User: A lysine stands on a helix of the target, a PDZ domain of the human scaffold protein MAGI2, offering both a positive charge and a long hydrocarbon stem. What does an antibody Fv need in order to fit this surface?

The target sequence is: STTLKKSNMGFGFTIIGGDEPDEFLQVKSVIPDGPAAQDGKMETGDVIVYINEVCVLGHTHADVVKLFQSVPIGQSVNLVLCRGY

The starting Fv is: VH: QVQLQESGAELMKPGASVKLSCKTSGYTFTSSNMEWLKQRPGHGLEWVGEIITRSGVTKYNEKFKGRATFTADTSSNMAYMQLSSLTTEDSAIYYCARDGTKEPLGMDYWGQGTSVTVSS VL: DIVMTQSPSSLSVSAGEKVTLSCKSSQSLFSFLVEKNLLAWYQQKPGQAPKLLIYGASTRYSGVPDRFTGSGSGTDFTLTISSVQAEDLAVYYCQNNLYPPLTFGAGTKLELK

In silico complex, binder last:
Amino acid sequence: STTLKKSNMGFGFTIIGGDEPDEFLQVKSVIPDGPAAQDGKMETGDVIVYINEVCVLGHTHADVVKLFQSVPIGQSVNLVLCRGY
Amino acid sequence: QVQLQESGAELMKPGASVKLSCKTSGYTFTSSNMEWLKQRPGHGLEWVGEIITRSGVTKYNEKFKGRATFTADTSSNMAYMQLSSLTTEDSAIYYCARDGTKEPLGMDYWGQGTSVTVSS
Amino acid sequence: DIVMTQSPSSLSVSAGEKVTLSCKSSQSLFSFLVEKNLLAWYQQKPGQAPKLLIYGASTRYSGVPDRFTGSGSGTDFTLTISSVQAEDLAVYYCQNNLYPPLTFGAGTKLELK
């Protein structure tokens, strides 16, 4: 898991997937010099499992975008990621 | 074919409550959010709020907080909006609309609208 | 709240003319998460519910004629109709799709000359 603080660049990563109920949302890229890059734990391909205490498996792409966007700049989120099995 | 069918017109008195329904078909109800919108004649569109149909989590425009309540019944594919303490300013057409499921599309399917008239 | 400002409020045109409608947001609508400007355009004809035309600022929704083009980024967006047809006479709304409240502009009414 990791904790990222929102900046004016967001959390410093982009996402892909979640277009169908059985598709996972995954980290597409980690933005250089953003929060995720400075944290150092997140990698491309990581599956997003939890945002804070909310399990997002089965949520749509739009749901997850809204969850991240609703976080104020300066506030942190806890993420649980699952890697490459 | 996706369809959102809203309940019929309502004539209400000030101070009463109204419950509007939105019956969905043609898609997996829990795969999308339901949005509620208000449109007064001659005015633009105002977002009332949304419900995440899978979880029941709601978010309300502050202008309606405390008066609007959204529910969803996944067994019947129905979404509901209850609006309490009605005033003449609540006279409007109310829409349910599906938030897009595949990417941040916006509201790709809308109900036909329910007219609510509040008069003394 | 993100304020959406549309101009002009109304516009009279003849069939075949090219028109451009403006929408400005009080904050950037760019999402770093999805690398898109989360701005939608809707068309509403009298007595009908709105219809989605454009999402992500520039992507046409399925079935929308290619004469409708969305463009812009950040805080400044446009909807262009390359050759207006009679059935395009409607009110057009832009909408913040970035985060709640999902605010709309006041609309631009496209009228027949």

Expert: We can compare each mutant with the template, meaning the best design so far. Every structure and every effect on binding here comes from computation, not experiment. H: and L: mark the antibody's heavy and light chains, each numbered sequentially, and residues without a prefix belong to the target.

User: Is glutamine in place of L:Leu33 likely to hurt the interaction?

Expert: Yes, it likely hurts. The change makes a hydrophobic position in CDR-L1 polar, but neither the starting design nor the mutant docks reliably, so no particular contact can be blamed.

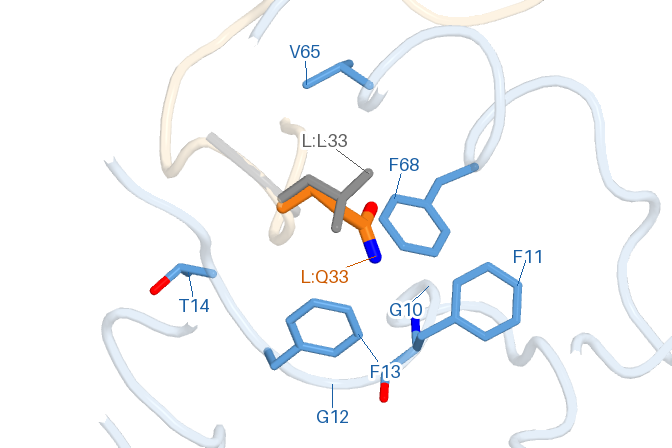
Glutamine in place of L:Leu33 near Phe13, Val65 and Phe68, with the old side chain gray, the new one orange and target residues blue. Dashes in these pictures mark polar contacts in a single prediction; the description keeps to bonds found in a majority of the models.

User: I'm thinking about isoleucine in place of H:Lys102, lysine in place of L:Leu33 and tryptophan in place of L:Glu35. Worth it?

Expert: Probably not; binding is predicted to fall. These changes rearrange charge across CDR-H3 and CDR-L1. The placement on the target remains uncertain, and their effects cannot be separated.

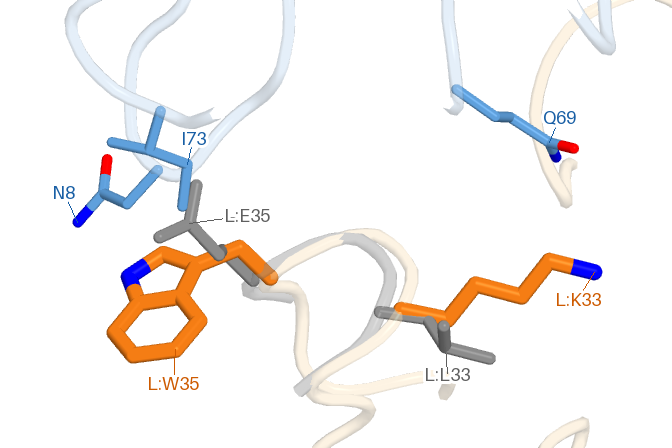
Lysine in place of L:Leu33 and tryptophan in place of L:Glu35, with the old binder laid onto the new pose by Asn8, Gln69 and Ile73.

User: With threonine in place of H:Arg54, tyrosine in place of H:Asp99 and proline in place of L:Leu33, would predicted binding be weaker or stronger?

Expert: Weaker, most likely. CDR-H2 and CDR-H3 each lose a charge, and proline removes a backbone hydrogen-bond donor from CDR-L1. Without a trustworthy structure, I cannot say which matters.

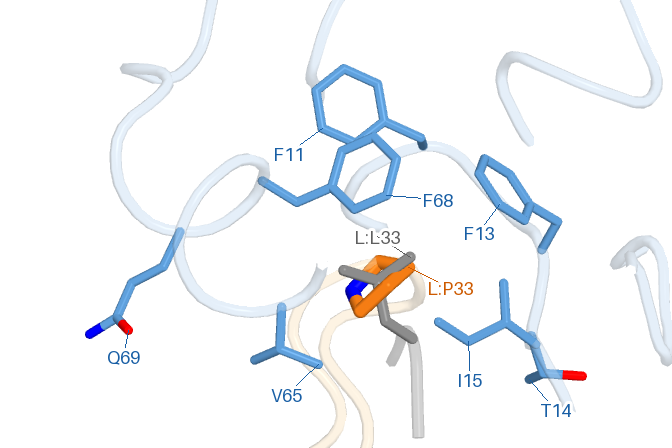
Proline in place of L:Leu33, with Phe13, Ile15, Val65 and Phe68.

User: Label arginine in place of L:Ser31 as gain, loss or neutral.

Expert: A predicted loss. A small CDR-L1 side chain becomes long and positive, but the model still finds no definite binding position to explain the result.

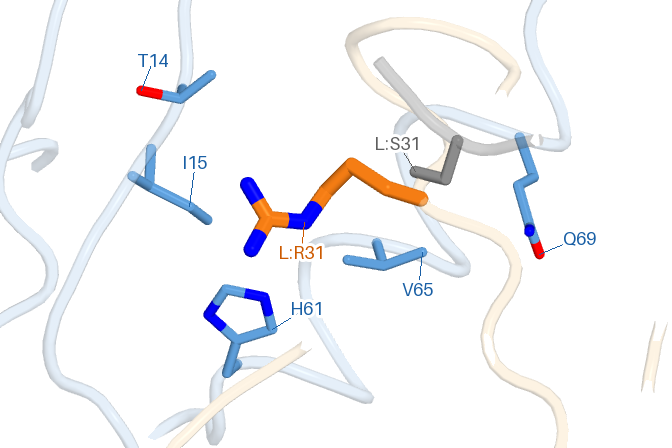
Arginine in place of L:Ser31, with Thr14, Ile15, His61 and Val65.

User: Are glutamine in place of L:Phe32, tyrosine in place of L:Leu33 and phenylalanine in place of L:Tyr99 expected to make it bind better?

Expert: No, it is predicted to bind worse. CDR-L1 has its aromatic ring moved along by one position and CDR-L3 loses a hydroxyl, with the contacts still unresolved. The starting design remains the template.

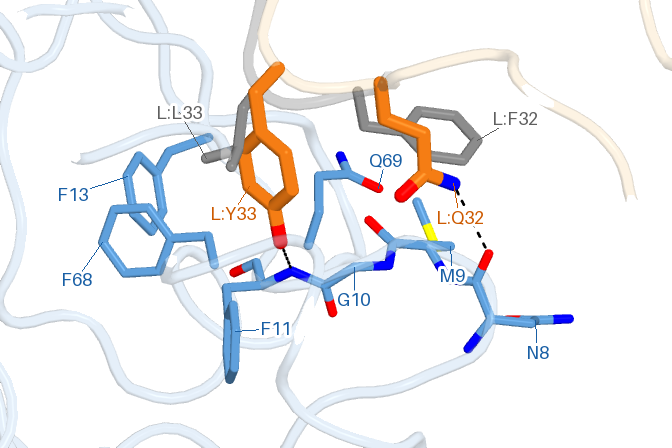
Tyrosine in place of L:Leu33 and glutamine in place of L:Phe32, with Met9, Phe11, Phe13 and Phe68.

User: Will isoleucine in place of H:Asn33 let the modelled Fv engage the target more strongly?

Expert: Yes, far more strongly by prediction, and a credible complex now emerges. The new isoleucine in CDR-H1 rests against Ala62 and Lys66, the helix lysine you mention. A branched hydrocarbon plausibly suits the alanine's methyl group and the lysine's stem better than a polar amide does. This mutant becomes the template.

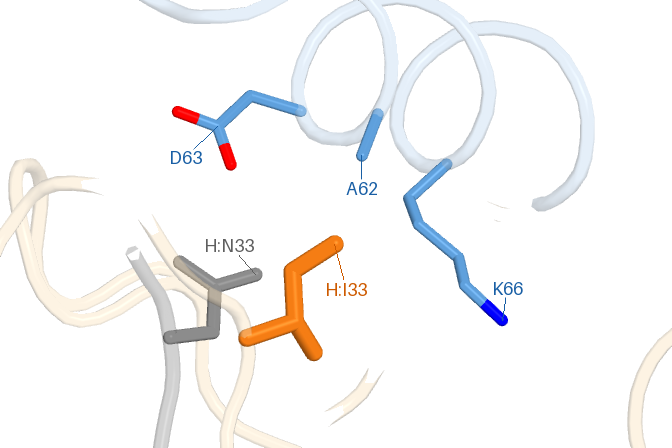
Isoleucine in place of H:Asn33, with Ala62, Asp63 and Lys66.

User: Would tyrosine in place of L:Phe32 harm the interaction?

Expert: No, it probably stays the same. The phenylalanine in CDR-L1 lies against the loop residues Met9 and Ile31, and tyrosine does likewise. The added hydroxyl seems tolerated without contributing anything, so the template keeps phenylalanine.

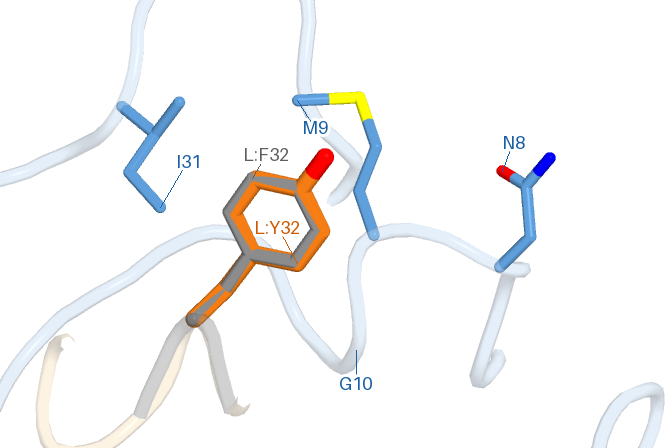
Tyrosine in place of L:Phe32, with Asn8, Met9, Gly10 and Ile31.

User: Is serine in place of L:Phe32 worth trying?

Expert: Probably not; a large drop in binding is predicted. The ring that covers Met9 and Ile31 is gone, and the Fv no longer docks convincingly. Serine is presumably too small and polar to cover that hydrophobic patch.

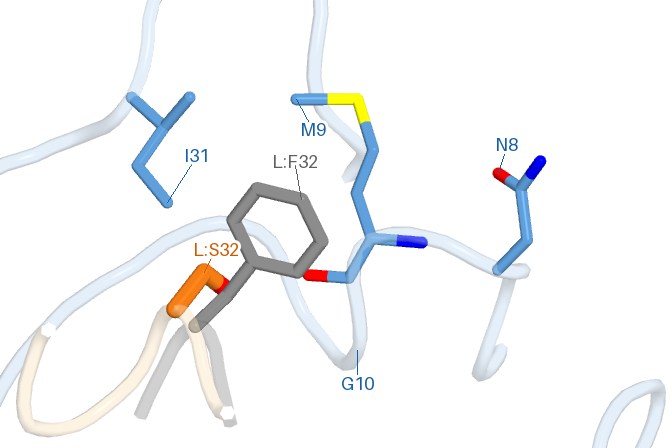
Serine in place of L:Phe32, laid onto the earlier design's pose beside Met9 and Ile31.

User: With glutamine in place of L:Leu98, is predicted binding weaker than the template's, or stronger?

Expert: Stronger, the prediction says. The leucine in CDR-L3 makes a backbone hydrogen bond to Gln69, whereas the glutamine only grazes that residue, so the contacts do not explain the gain. The change is carried forward into the template.

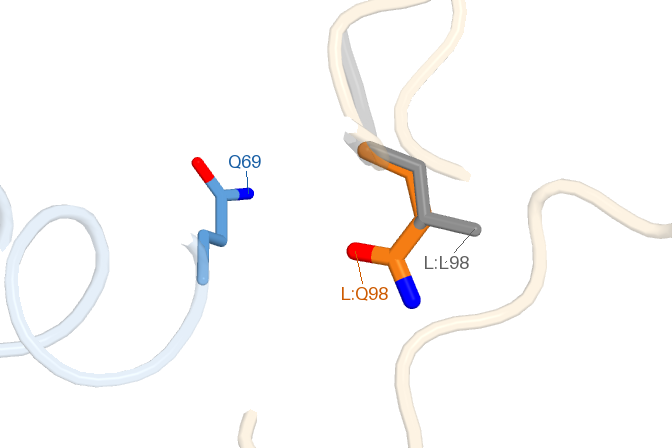
Glutamine in place of L:Leu98, with Gln69.

User: On this template, is tyrosine in place of L:Phe32 a gain, a loss or neutral?

Expert: Neutral again in the prediction. Either ring sits against Met9 and Ile31, so the change in CDR-L3 does not appear to alter what this position accepts. Phenylalanine stays.

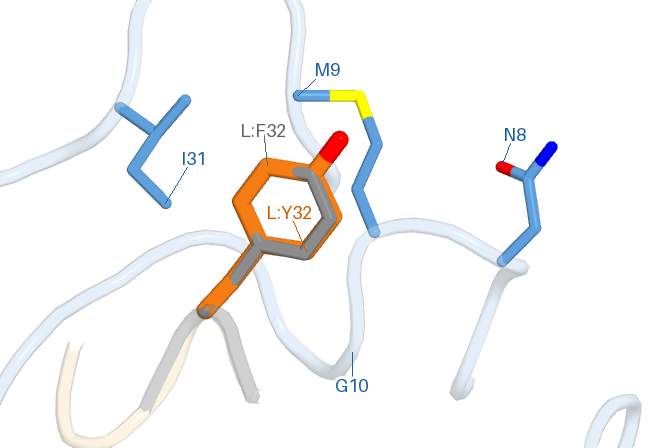
Tyrosine in place of L:Phe32, with Met9, Ile31 and their neighbors Asn8 and Gly10.

User: Does glutamine in place of L:Phe32 improve the computed binding?

Expert: No, predicted binding is far worse. The ring's contact with Met9 and Ile31 gives way to an uncertain placement of the whole Fv. Glutamine is longer than serine and fares similarly, which suggests that this patch needs a broad nonpolar face and that reach is not enough.

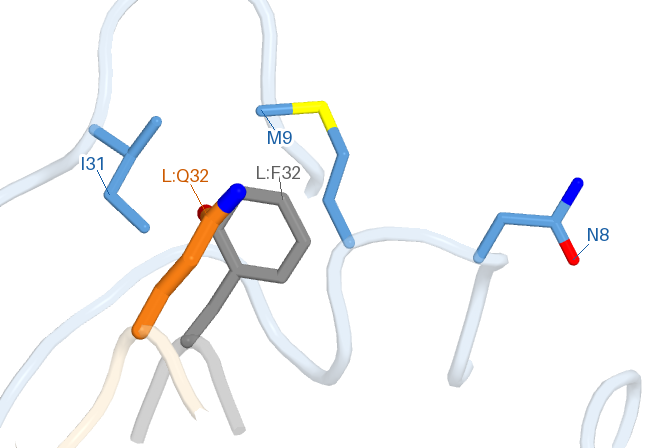
Glutamine in place of L:Phe32, laid onto the earlier design's pose beside Asn8, Met9 and Ile31.

User: Is threonine in place of H:Glu50 predicted to give a stronger hold on the target?

Expert: No, a weaker one is expected. The glutamate in CDR-H2 lies along Lys66 and forms a salt bridge with it. Threonine, shorter and uncharged, keeps no lasting contact with the target, and the Fv docks differently. That suggests the charge pair helps set the binder's orientation.

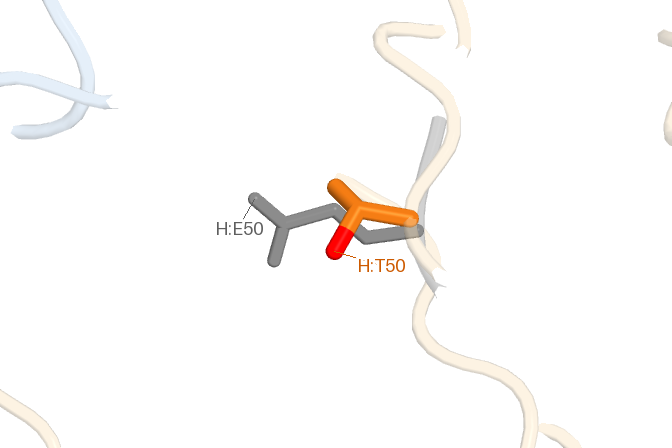
Threonine in place of H:Glu50, with the old binder laid onto the new pose and no target residue close enough to draw.

User: Is there likely harm in combining threonine in place of H:Ser31, serine in place of H:Asp99 and tyrosine in place of H:Glu103?

Expert: No, the interaction probably stays about the same. In CDR-H1, threonine brushes Pro21 as well as Thr60, which the serine already skims. In CDR-H3, H:Ser99 gives up the aspartate's salt bridge with Lys66, while H:Tyr103 settles against His61, where the glutamate has only glancing contact with His61 and Ala62. Better packing may offset the lost charge pair, but no mutant tests these changes separately. None is kept.

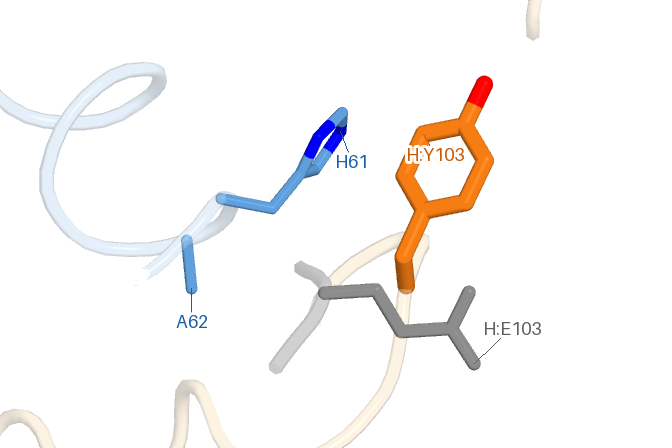
Tyrosine in place of H:Glu103, with His61 and Ala62.

User: What about glutamate in place of L:Leu102? Is it worth making?

Expert: Not for binding; no real change is expected. The leucine in CDR-L3 hardly reaches Lys66, and the glutamate forms a salt bridge with it. But the lysine already has H:Glu50 and H:Asp99 as partners, so another acid may only repay the cost of taking its charge out of water. The template is unchanged.

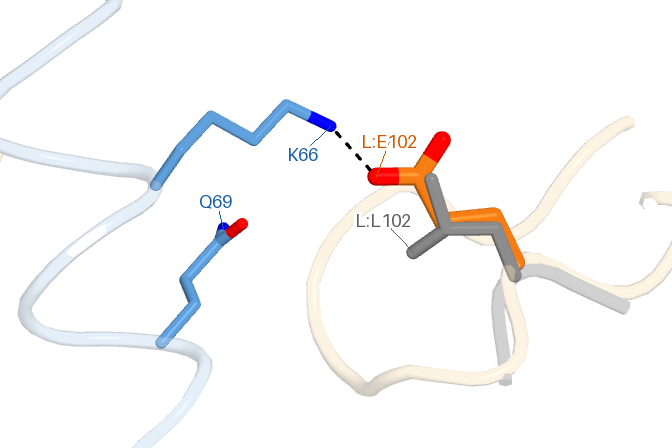
Glutamate in place of L:Leu102, with Lys66 and Gln69.

User: Take asparagine in place of H:Asp99, threonine in place of L:Leu33 and isoleucine in place of L:Leu102. Is the expected binding weaker or stronger?

Expert: Weaker, most likely. L:Leu33 nestles among Phe13, Ile15, Val65 and Phe68, in the groove between strand and helix, and its backbone hydrogen-bonds to that of Ile15. Threonine keeps the hydrogen bond but packs only against Ile15. H:Asn99 loses the salt bridge to Lys66, and L:Ile102 stays as marginal there as leucine. A new hydrogen bond from L:Asn97 to Lys66 does not make up the difference. The emptier groove and the lost charge are both plausible causes.

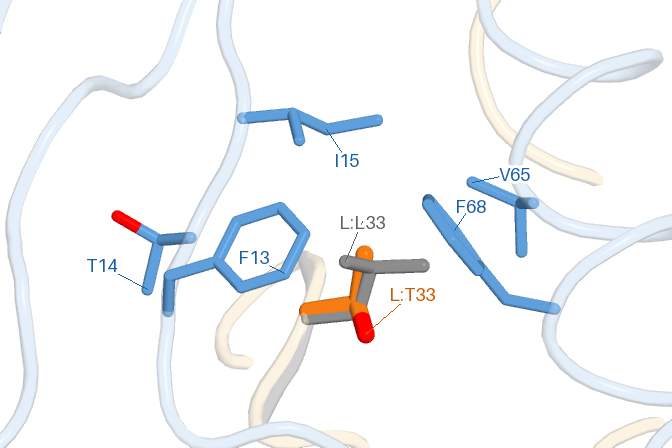
Threonine in place of L:Leu33, with Phe13, Thr14, Ile15, Val65 and Phe68.

User: How would you label methionine in place of L:Pro100: gain, loss or neutral?

Expert: Neutral, as modelled. The proline in CDR-L3 leans on Gln69. Methionine extends to Lys66 and Ser70 too, and L:Asn97 gains a hydrogen bond to Lys66. Trading a rigid ring for a flexible chain may cancel the benefit of touching more surface. Proline stays.

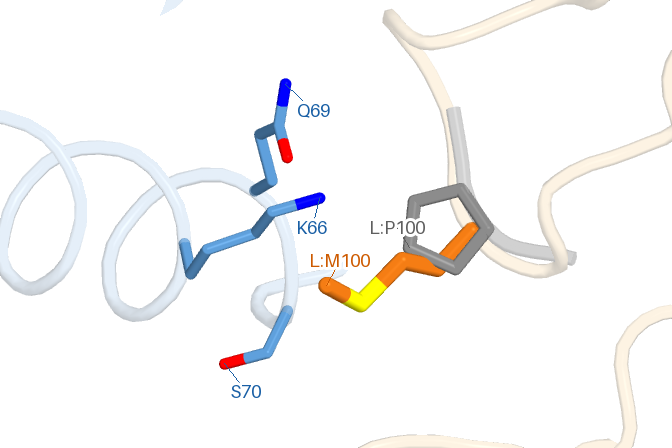
Methionine in place of L:Pro100, with Lys66, Gln69 and Ser70.

User: Are isoleucine in place of H:Val57, tyrosine in place of L:Phe32 and leucine in place of L:Asn97 expected to make a better binder?

Expert: Yes, predicted binding goes up. In CDR-H2, the valine contacts Leu67, and the larger isoleucine reaches Val54 as well. L:Tyr32 keeps the contacts with Met9 and Ile31, and L:Leu97 in CDR-L3 keeps the backbone hydrogen bond to Gln69. Since tyrosine alone is neutral on earlier templates, the gain probably involves the other changes, though neither is tested by itself. All three enter the template.

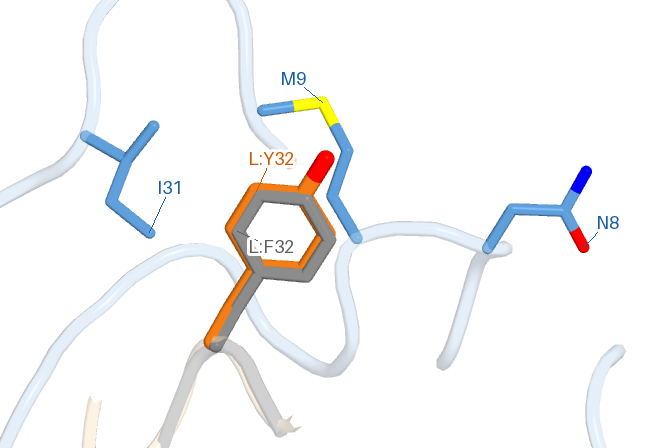
Tyrosine in place of L:Phe32, with Asn8, Met9 and Ile31.

User: Is threonine in place of L:Tyr99 predicted to make it engage more strongly?

Expert: No, about as strongly in the model. Neither side chain at this CDR-L3 position holds a contact with the target. Elsewhere, the salt bridge from H:Lys102 to Glu20 disappears at no evident cost. The template keeps its tyrosine.

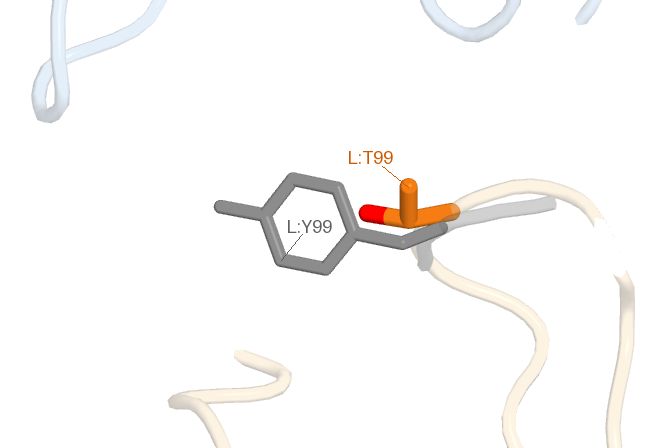
Threonine in place of L:Tyr99, with no target residue close enough to draw.

User: Which design is best overall?

Expert: It is the one carrying H:Ile33, H:Ile57, L:Tyr32, L:Leu97 and L:Gln98. It is predicted to bind far better than the starting Fv, although confidence in its interface is only moderate.

Its sequence is: VH: QVQLQESGAELMKPGASVKLSCKTSGYTFTSSIMEWLKQRPGHGLEWVGEIITRSGITKYNEKFKGRATFTADTSSNMAYMQLSSLTTEDSAIYYCARDGTKEPLGMDYWGQGTSVTVSS VL: DIVMTQSPSSLSVSAGEKVTLSCKSSQSLFSYLVEKNLLAWYQQKPGQAPKLLIYGASTRYSGVPDRFTGSGSGTDFTLTISSVQAEDLAVYYCQNLQYPPLTFGAGTKLELK

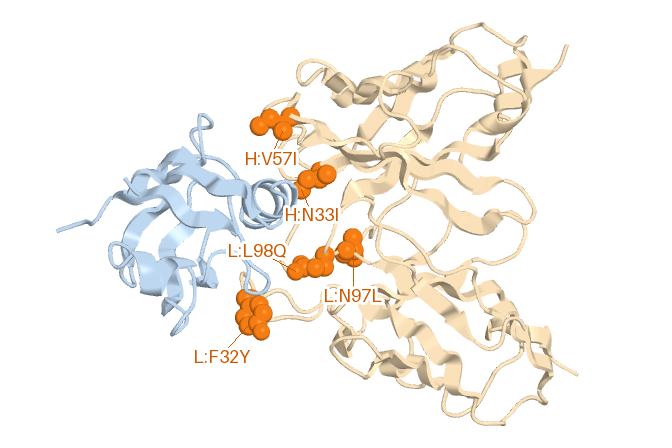
The whole final complex, with the target pale blue, the binder pale orange and side chains that differ from the start shown as orange spheres.

User: So what does this target want from a binder?

Expert: The predictions favor surrounding Lys66 with both kinds of chemistry: a hydrophobic H:Ile33 against it and Ala62, and the acids H:Glu35, H:Glu50 and H:Asp99 at its charge. Of these acids, H:Glu50 has the clearest support. Nearby, aliphatic H:Ile52 and H:Ile57 cover Leu67.

On the light chain, they favor an aromatic ring at position 32, phenylalanine or tyrosine, over Met9 and Ile31. They also favor leucine at position 33, filling the groove while its backbone pairs with Ile15. Every mutant that replaces this leucine fares worse, though most include other changes. L:Glu35 pairs with Lys28, and CDR-L3 meets Gln69 through the backbone of L:Leu97 and the ring of L:Pro100.

The predictions argue against serine or glutamine at L:32 and against trading H:Glu50 for a short neutral side chain. They also give no reason to add contacts for their own sake, since neither a further acid at Lys66 nor a longer side chain at L:100 improves the computed binding.